Mutating a minibinder against a PilZ domain-containing protein

The target is a PilZ domain-containing protein from unclassified Candidatus Omnitrophota.

Target sequence: MEERRKFVRLDTRLQMQCTVLPTGTTKATVSKDIGGGGICLFSDKPLTAGTRVQVAMKLPDKEQPVNFVGEVVGCDQYEVIGKAERQHSIEAGVRFVEISPQDRDAVMQYVILQMKSPGP

Starting binder sequence: QGYRNYLAVKDEEKVIKIIKERAKKSKNPEEEKEYIEKAKSYLKLGFYVAFYIDDDGYLNLRPYDPQ

A model of the two together, with the target as the first chain:
Amino acid sequence: MEERRKFVRLDTRLQMQCTVLPTGTTKATVSKDIGGGGICLFSDKPLTAGTRVQVAMKLPDKEQPVNFVGEVVGCDQYEVIGKAERQHSIEAGVRFVEISPQDRDAVMQYVILQMKSPGP
Amino acid sequence: QGYRNYLAVKDEEKVIKIIKERAKKSKNPEEEKEYIEKAKSYLKLGFYVAFYIDDDGYLNLRPYDPQ
């Protein structure tokens, strides 16, 4: 599934804890990208669209993690070759459903600041 | 619906070599410089760089993190 977003997206690798609601376990993972309306994260299992997740996401310039409830909008899955073991890469798109105004502002400020960094 | 295989590489010298070799043979060779810089940014963030040729013959890359 390809997701086409009109909002600006920042490629960034943010550490996070992700819990599938209501009764799933918490797993550590990282983001693939982030924007104003949601994130894309790497998952160890396929997640069905509509699945709710609780996320605690660490921003480098903030001591407390950002917390939000998100909803999986879709997953992409593909095979990765080039390591000793063949692996599947699963990328889950997650939209923000419940996020405090303060945490949403922190995410947006992080995105804006990173996009002003010098680069190619 | 095709079978998609991505070649994942973390070594910067290999990544740049692959981009230079594959972009010349792709339908989007003009993107070589931008792809080198994108790949470097993925590596700096701690990702692997995963490569594939899409159905239309364009070289593509994306970040990969093993889970």

Every structure and outcome here comes from computation, not from laboratory measurement.

With the starting binder as the baseline, is A8V/E37D likely to strengthen binding? Prediction: No, it probably weakens it greatly. In the baseline, binder A8 in the first strand forms a backbone hydrogen bond with target I81, while binder E37 in the second helix has no stable contact. The mutant cannot be placed reliably on the target. A branched valine may crowd the paired strands, although its effect cannot be separated from that of E37D.

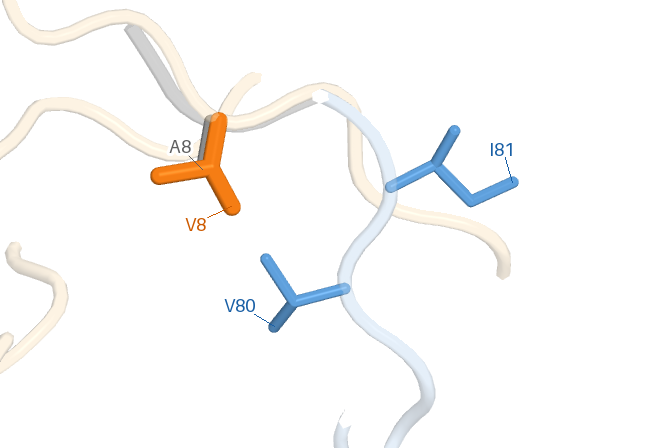
A8V, overlaid on the baseline pose near target V80 and I81, with the old side chain gray, the new one orange and target residues blue. Here and below, any dashes link polar atoms that lie close in one sampled model; some don't hold up in repeat predictions, and the text doesn't count them.

Which binds more strongly, V9S/K44Q/D56N or the baseline? Prediction: The mutant appears stronger, and it becomes the baseline. These binder positions lie in the first strand, the second helix and a loop, respectively, and none touches the target consistently before or after. Elsewhere, binder N5 stops packing against target I81. The contacts do not explain the gain.

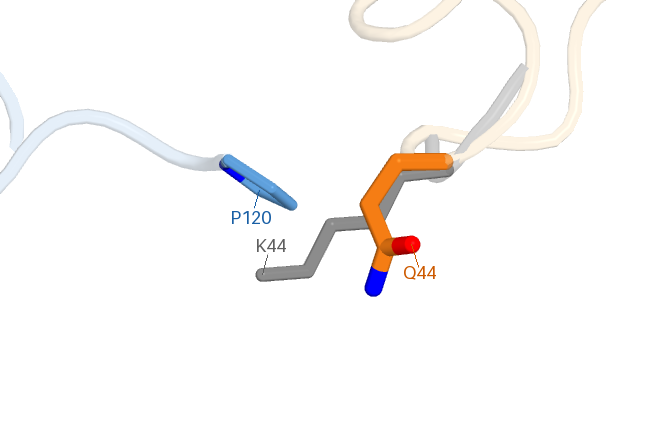
K44Q, shown with target P120.

If you tried Y6R/A8F in the binder, what would you anticipate? Prediction: A steep decline. Both positions are in the first strand, where Y6 rests against target I81 and A8 bonds to its backbone. No dependable bound arrangement emerges for the mutant. Adding a charge and a bulky ring here plausibly disrupts strand pairing, though either mutation could be responsible.

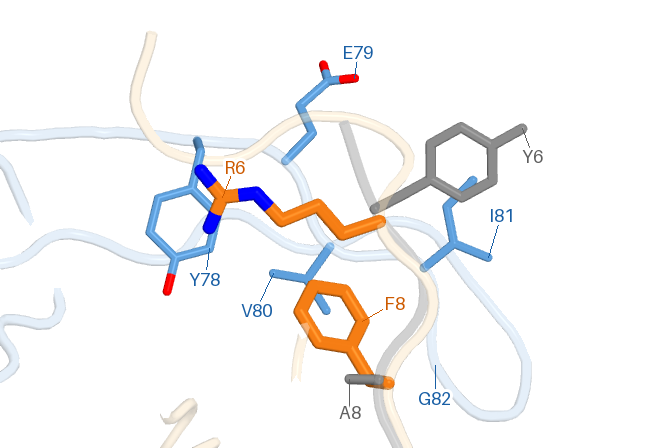
Y6R/A8F, overlaid on the baseline pose beside target Y78 through G82.

Is binding better after Q44M/R62W? Prediction: No, it is much worse. Binder Q44 has no lasting contact, but R62, in the third strand, forms a salt bridge with target E91 and lies against target Y78, despite the like charge of target K32 nearby. The mutant's placement is uncertain. Tryptophan cannot supply that salt bridge, making R62W the likelier cause.

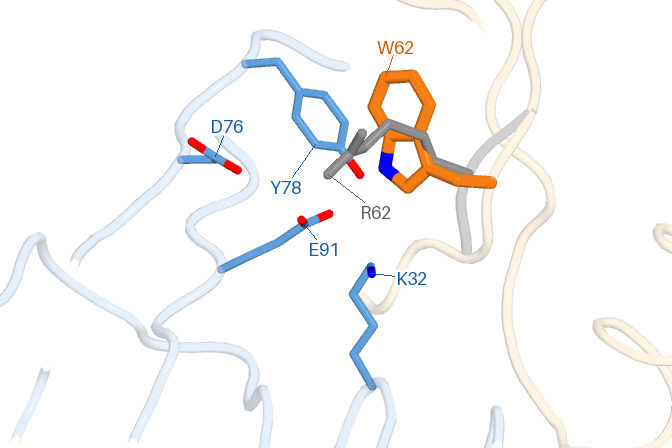
R62W, overlaid on the baseline pose among target K32, D76, Y78 and E91.

Does binding drop with Y6R/Y42W? Prediction: Yes, it drops. In the binder's second helix, Y42 only grazes target D11, whereas W42 packs against it and forms a hydrogen bond. Meanwhile, binder R6 loses the contact that tyrosine makes with target I81. The loss on the strand seems to outweigh the added contact on the helix, but neither mutation is tested alone.

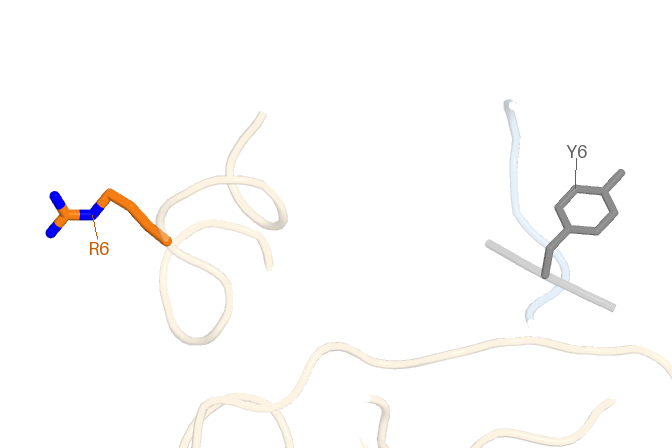
Y6R, with the baseline binder overlaid on the mutant's pose and no target residue near enough to draw.

Is N5Y/Y48D/Q67Y likely to strengthen binding? Prediction: No, it probably weakens it severely. Binder strand residues N5 and Y48 merely brush target E79 and K83, respectively. Q67, at the binder's end, hydrogen bonds to target T29 and lies against target F42, S43 and D44. The mutant has no trustworthy pose. Tyrosine may fit poorly in glutamine's place, though the other mutations could also contribute.

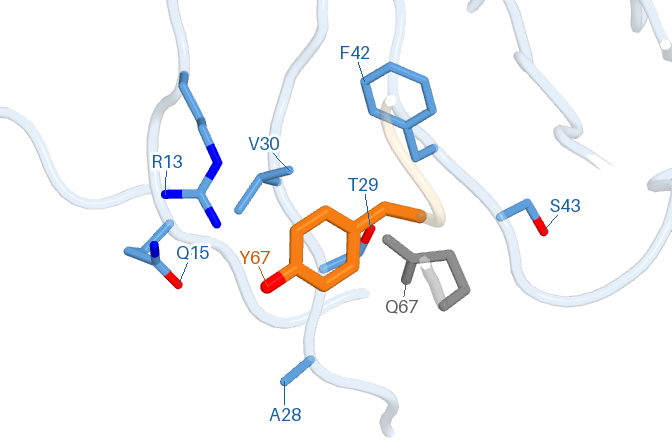
Q67Y, overlaid on the baseline pose near target residues including T29, V30, F42 and S43.

Rank L45F/F47N against the baseline: which binds more strongly? Prediction: The baseline, by a wide margin. Binder L45, in the second helix, sits against target D11 and T12, and binder loop residue F47 nestles among target T12, R13, K32 and F42. The mutant finds no convincing position on the target. A small, polar asparagine probably cannot replace the ring's broad packing, and phenylalanine at 45 may crowd its neighbours.

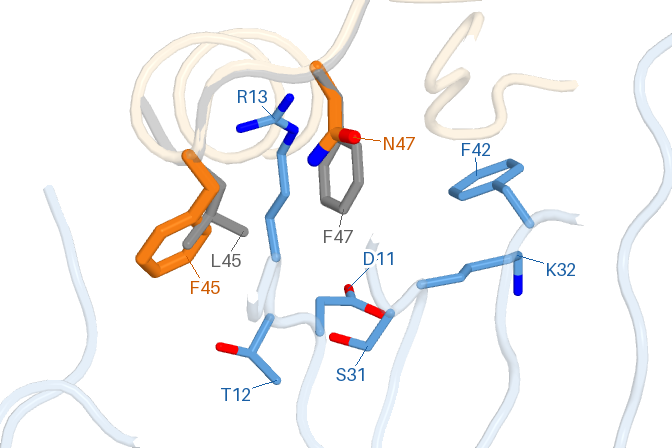
L45F/F47N, overlaid on the baseline pose with target D11, T12, R13, S31, K32 and F42.

What outcome would you expect from N5L/A8S? Prediction: Essentially no change, so the baseline stays. Binder N5 has only a glancing contact with target E79, whereas L5 packs against target Y78 and V80 and makes backbone hydrogen bonds with target E79 and I81. However, binder S8 loses alanine's backbone bond to target I81, and binder Q67 loses contact with target S43 and D44. The gains and losses may cancel.

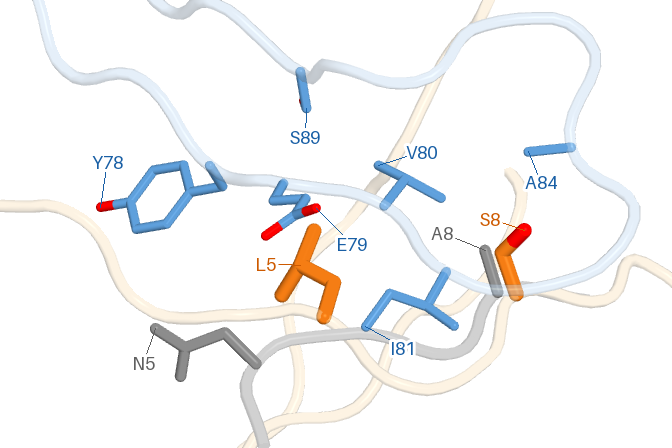
N5L/A8S, shown with target Y78 through I81, A84 and S89.

Does G46Q/P63D make binding better? Prediction: No, far worse. Binder P63, in the third strand, leans on target K32 and has a backbone hydrogen bond to target Y78, while binder loop residue G46 skims target R13. The mutant docks differently, and neither new residue keeps a stable contact. Glycine and proline have unusual backbone preferences, so replacing them may alter the shape of the binding surface.

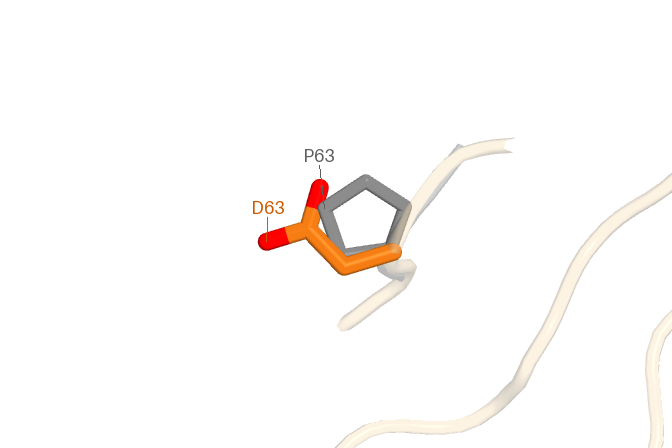
P63D, with the baseline binder overlaid on the mutant's pose and no target residue in drawing range.

Judge K14E/F51W: does binding drop? Prediction: No, it climbs, and both mutations join the baseline. Neither binder position, 14 in the first helix or 51 in the second strand, steadily touches the target in either form. Elsewhere, binder N5 regains its packing against target I81, and binder R62 adds a salt bridge with target D76. The benefit may therefore be indirect, and it cannot be assigned to either mutation.

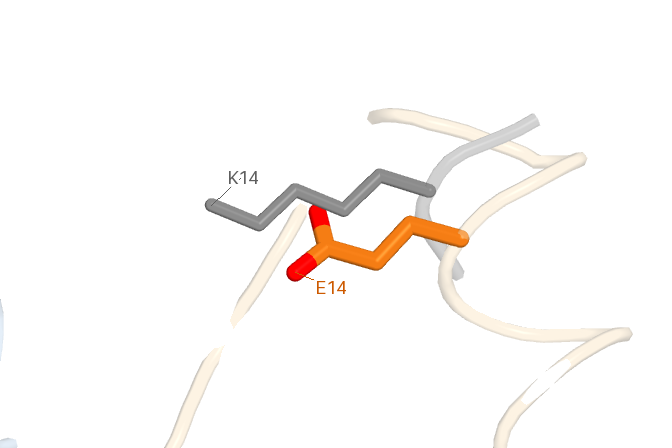
K14E, with no target residue close enough to show.

Is E31L/Y64H likely to strengthen binding? Prediction: No, it probably weakens it. Binder Y64, in the third strand, packs against target V80 and S89 and hydrogen bonds to target Q87. Histidine keeps these contacts and adds a hydrogen bond to target S89, but binder R62 loses its bridge to target D76. Binder position 31, in the second helix, has no regular contact either way. The lost bridge may matter, though which mutation causes the decline is unclear.

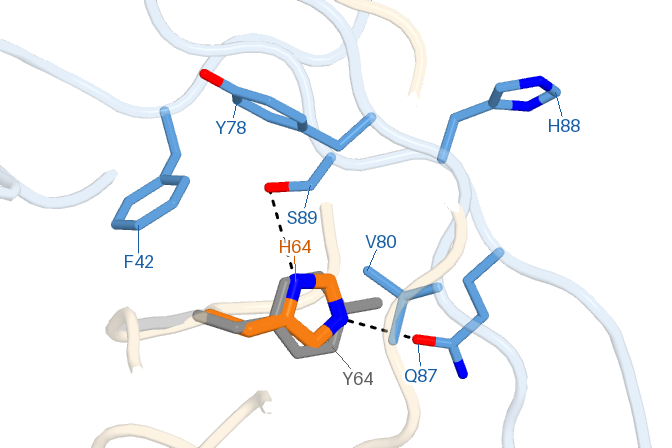
Y64H, shown with target F42, Y78, V80, Q87, H88 and S89.

Which holds the target more strongly, R4H/Y6L or the baseline? Prediction: Neither; they look equivalent, and the baseline is kept. Binder loop residue R4 hydrogen bonds to the backbone of target Q77 and E79, whereas H4 only brushes target Y78 and E79. Binder L6 preserves tyrosine's packing against target Y78 and backbone bonds to target E79 and I81, and also reaches target V80. Binder R62 trades its bridge to target D76 for a hydrogen bond to target Y78. Leucine seems an adequate hydrophobic substitute at position 6.

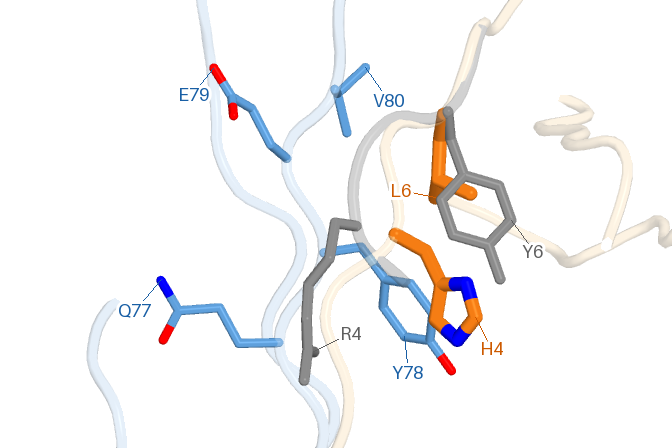
R4H/Y6L, beside target Q77, Y78, E79 and V80.

If you tried G2Q/L45H, what would you anticipate? Prediction: A large decline. Binder H45 gives up leucine's packing against target D11 and T12, and the pose shifts. Binder loop position 2, previously free, now bonds to the backbone of target C75. Binder R4 switches its backbone pairing from target E79 to C75 and Q77, while binder N5 and Y6 lose their links to target I81. Losing the leucine anchor may let the binder slip, or Q2 may favor the shifted pairing.

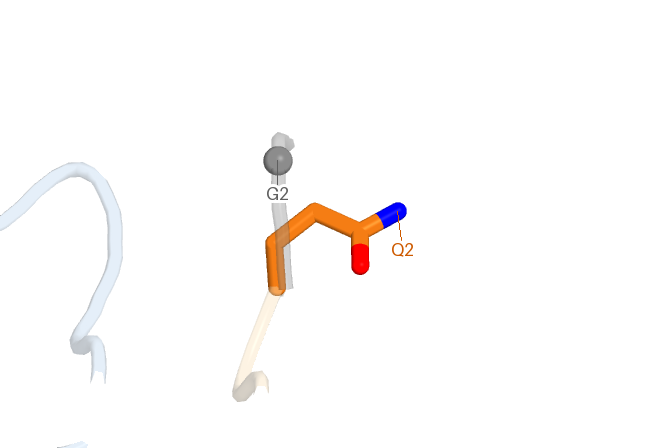
G2Q, with the baseline binder overlaid on the mutant's pose and no target residue drawn.

Is binding better after Y6L/Y42H? Prediction: No, it is worse. Binder L6 again keeps the strand contacts and adds target V80. Binder H42 packs against target D11, which tyrosine hardly reaches, but binder L45 loses its own contact there. Binder R62 again swaps its bridge to target D76 for a hydrogen bond to target Y78. Since Y6L is tolerated alongside R4H, suspicion falls on Y42H.

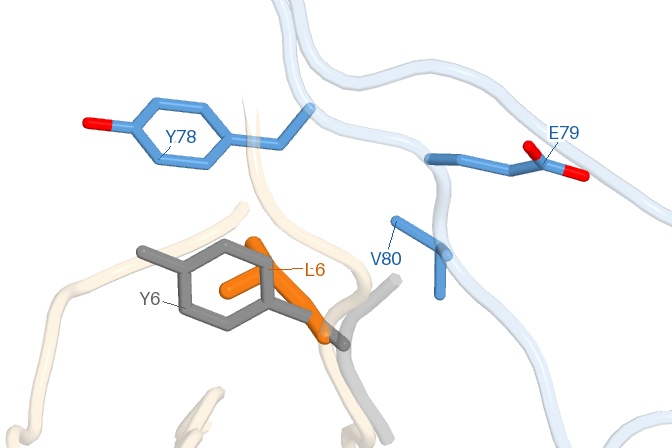
Y6L, shown with target Y78, E79 and V80.

Does binding drop with Y35K/Y64H? Prediction: No, it rises, and this mutant becomes the baseline. Binder position 35, in the second helix, has no persistent contact before or after. Binder H64 stays against target V80 and hydrogen bonds to target Y78 and S89, replacing tyrosine's bond to target Q87. This compact, polar ring may suit the site, but Y64H also appears in the weaker E31L mutant, so the accompanying mutation seems to matter.

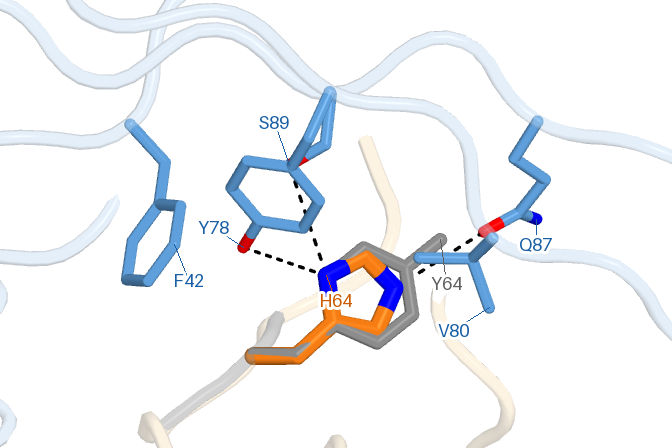
Y64H, among target F42, Y78, V80, Q87 and S89.

Is R4I/R62M/P66L likely to strengthen binding? Prediction: No, it probably weakens it drastically. Binder R4 pairs with the backbone of target E79, and binder loop residue P66 lightly touches target Q87. Binder R62 bridges to target D76 and E91 while resting on target Y78. The mutant yields no reliable complex. Methionine, like tryptophan earlier, removes the positive charge facing those acids, a plausible cause that neither mutant isolates.

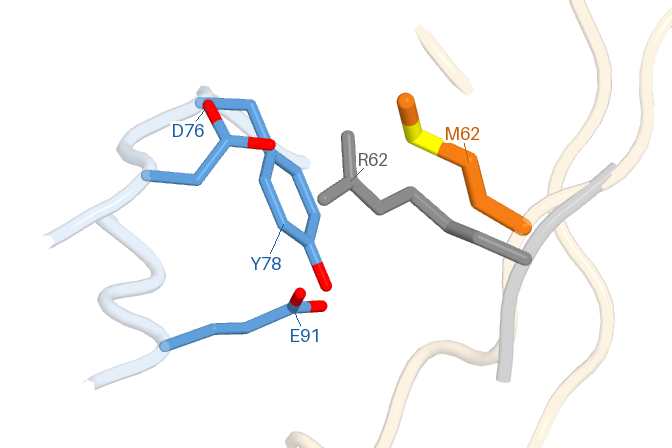
R62M, overlaid on the baseline pose near target D76, Y78 and E91.

The best design overall carries V9S/K14E/Y35K/K44Q/F51W/D56N/Y64H. It has a confidently modelled interface and is predicted to bind far better than the starting binder.

Final binder sequence: QGYRNYLASKDEEEVIKIIKERAKKSKNPEEEKEKIEKAKSYLQLGFYVAWYIDDNGYLNLRPHDPQ

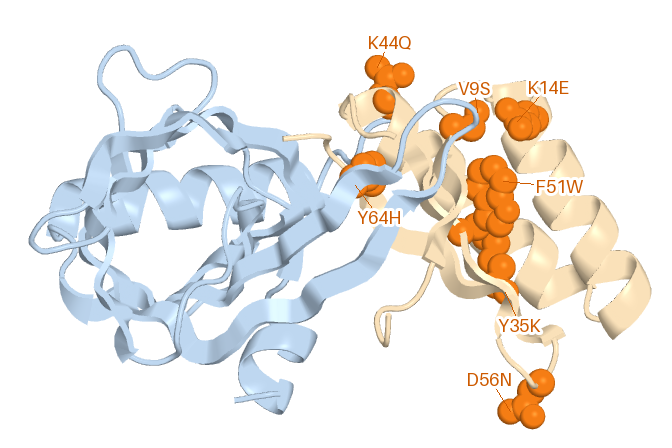
The whole final complex, with the target pale blue, the binder pale orange and side chains that differ from the start as orange spheres.

What does this target want from a binder? The predictions favor backbone pairing with target E79 and I81, supplied by binder residues 4 and 6. Position 6 suits tyrosine or leucine against target Y78, and position 8 seems to need a small side chain. They also favor hydrophobic packing from binder L45 against target D11 and T12, and from the ring of binder F47 among target T12, R13, K32 and F42.

Toward the binder's end, the favored arrangement has arginine at 62 facing target D76 and E91, proline at 63 against target K32, and a hydrogen-bonding ring, histidine or tyrosine, at 64 beside target V80 and S89. Binder Q67 hydrogen bonds to target T29. Salt bridges from binder D65 to target R13 and from binder K38 to target D11 also appear in the final model, although no mutant tests them.

The predictions argue against arginine at binder position 6, bulk at 8, removing the charge at 62, and replacing Y42, L45, F47, P63 or Q67, with the caution that every such mutation comes with others. Most of the retained mutations lie outside the steady contacts, so the predictions favor preserving the interface anchors while exploring the scaffold around them.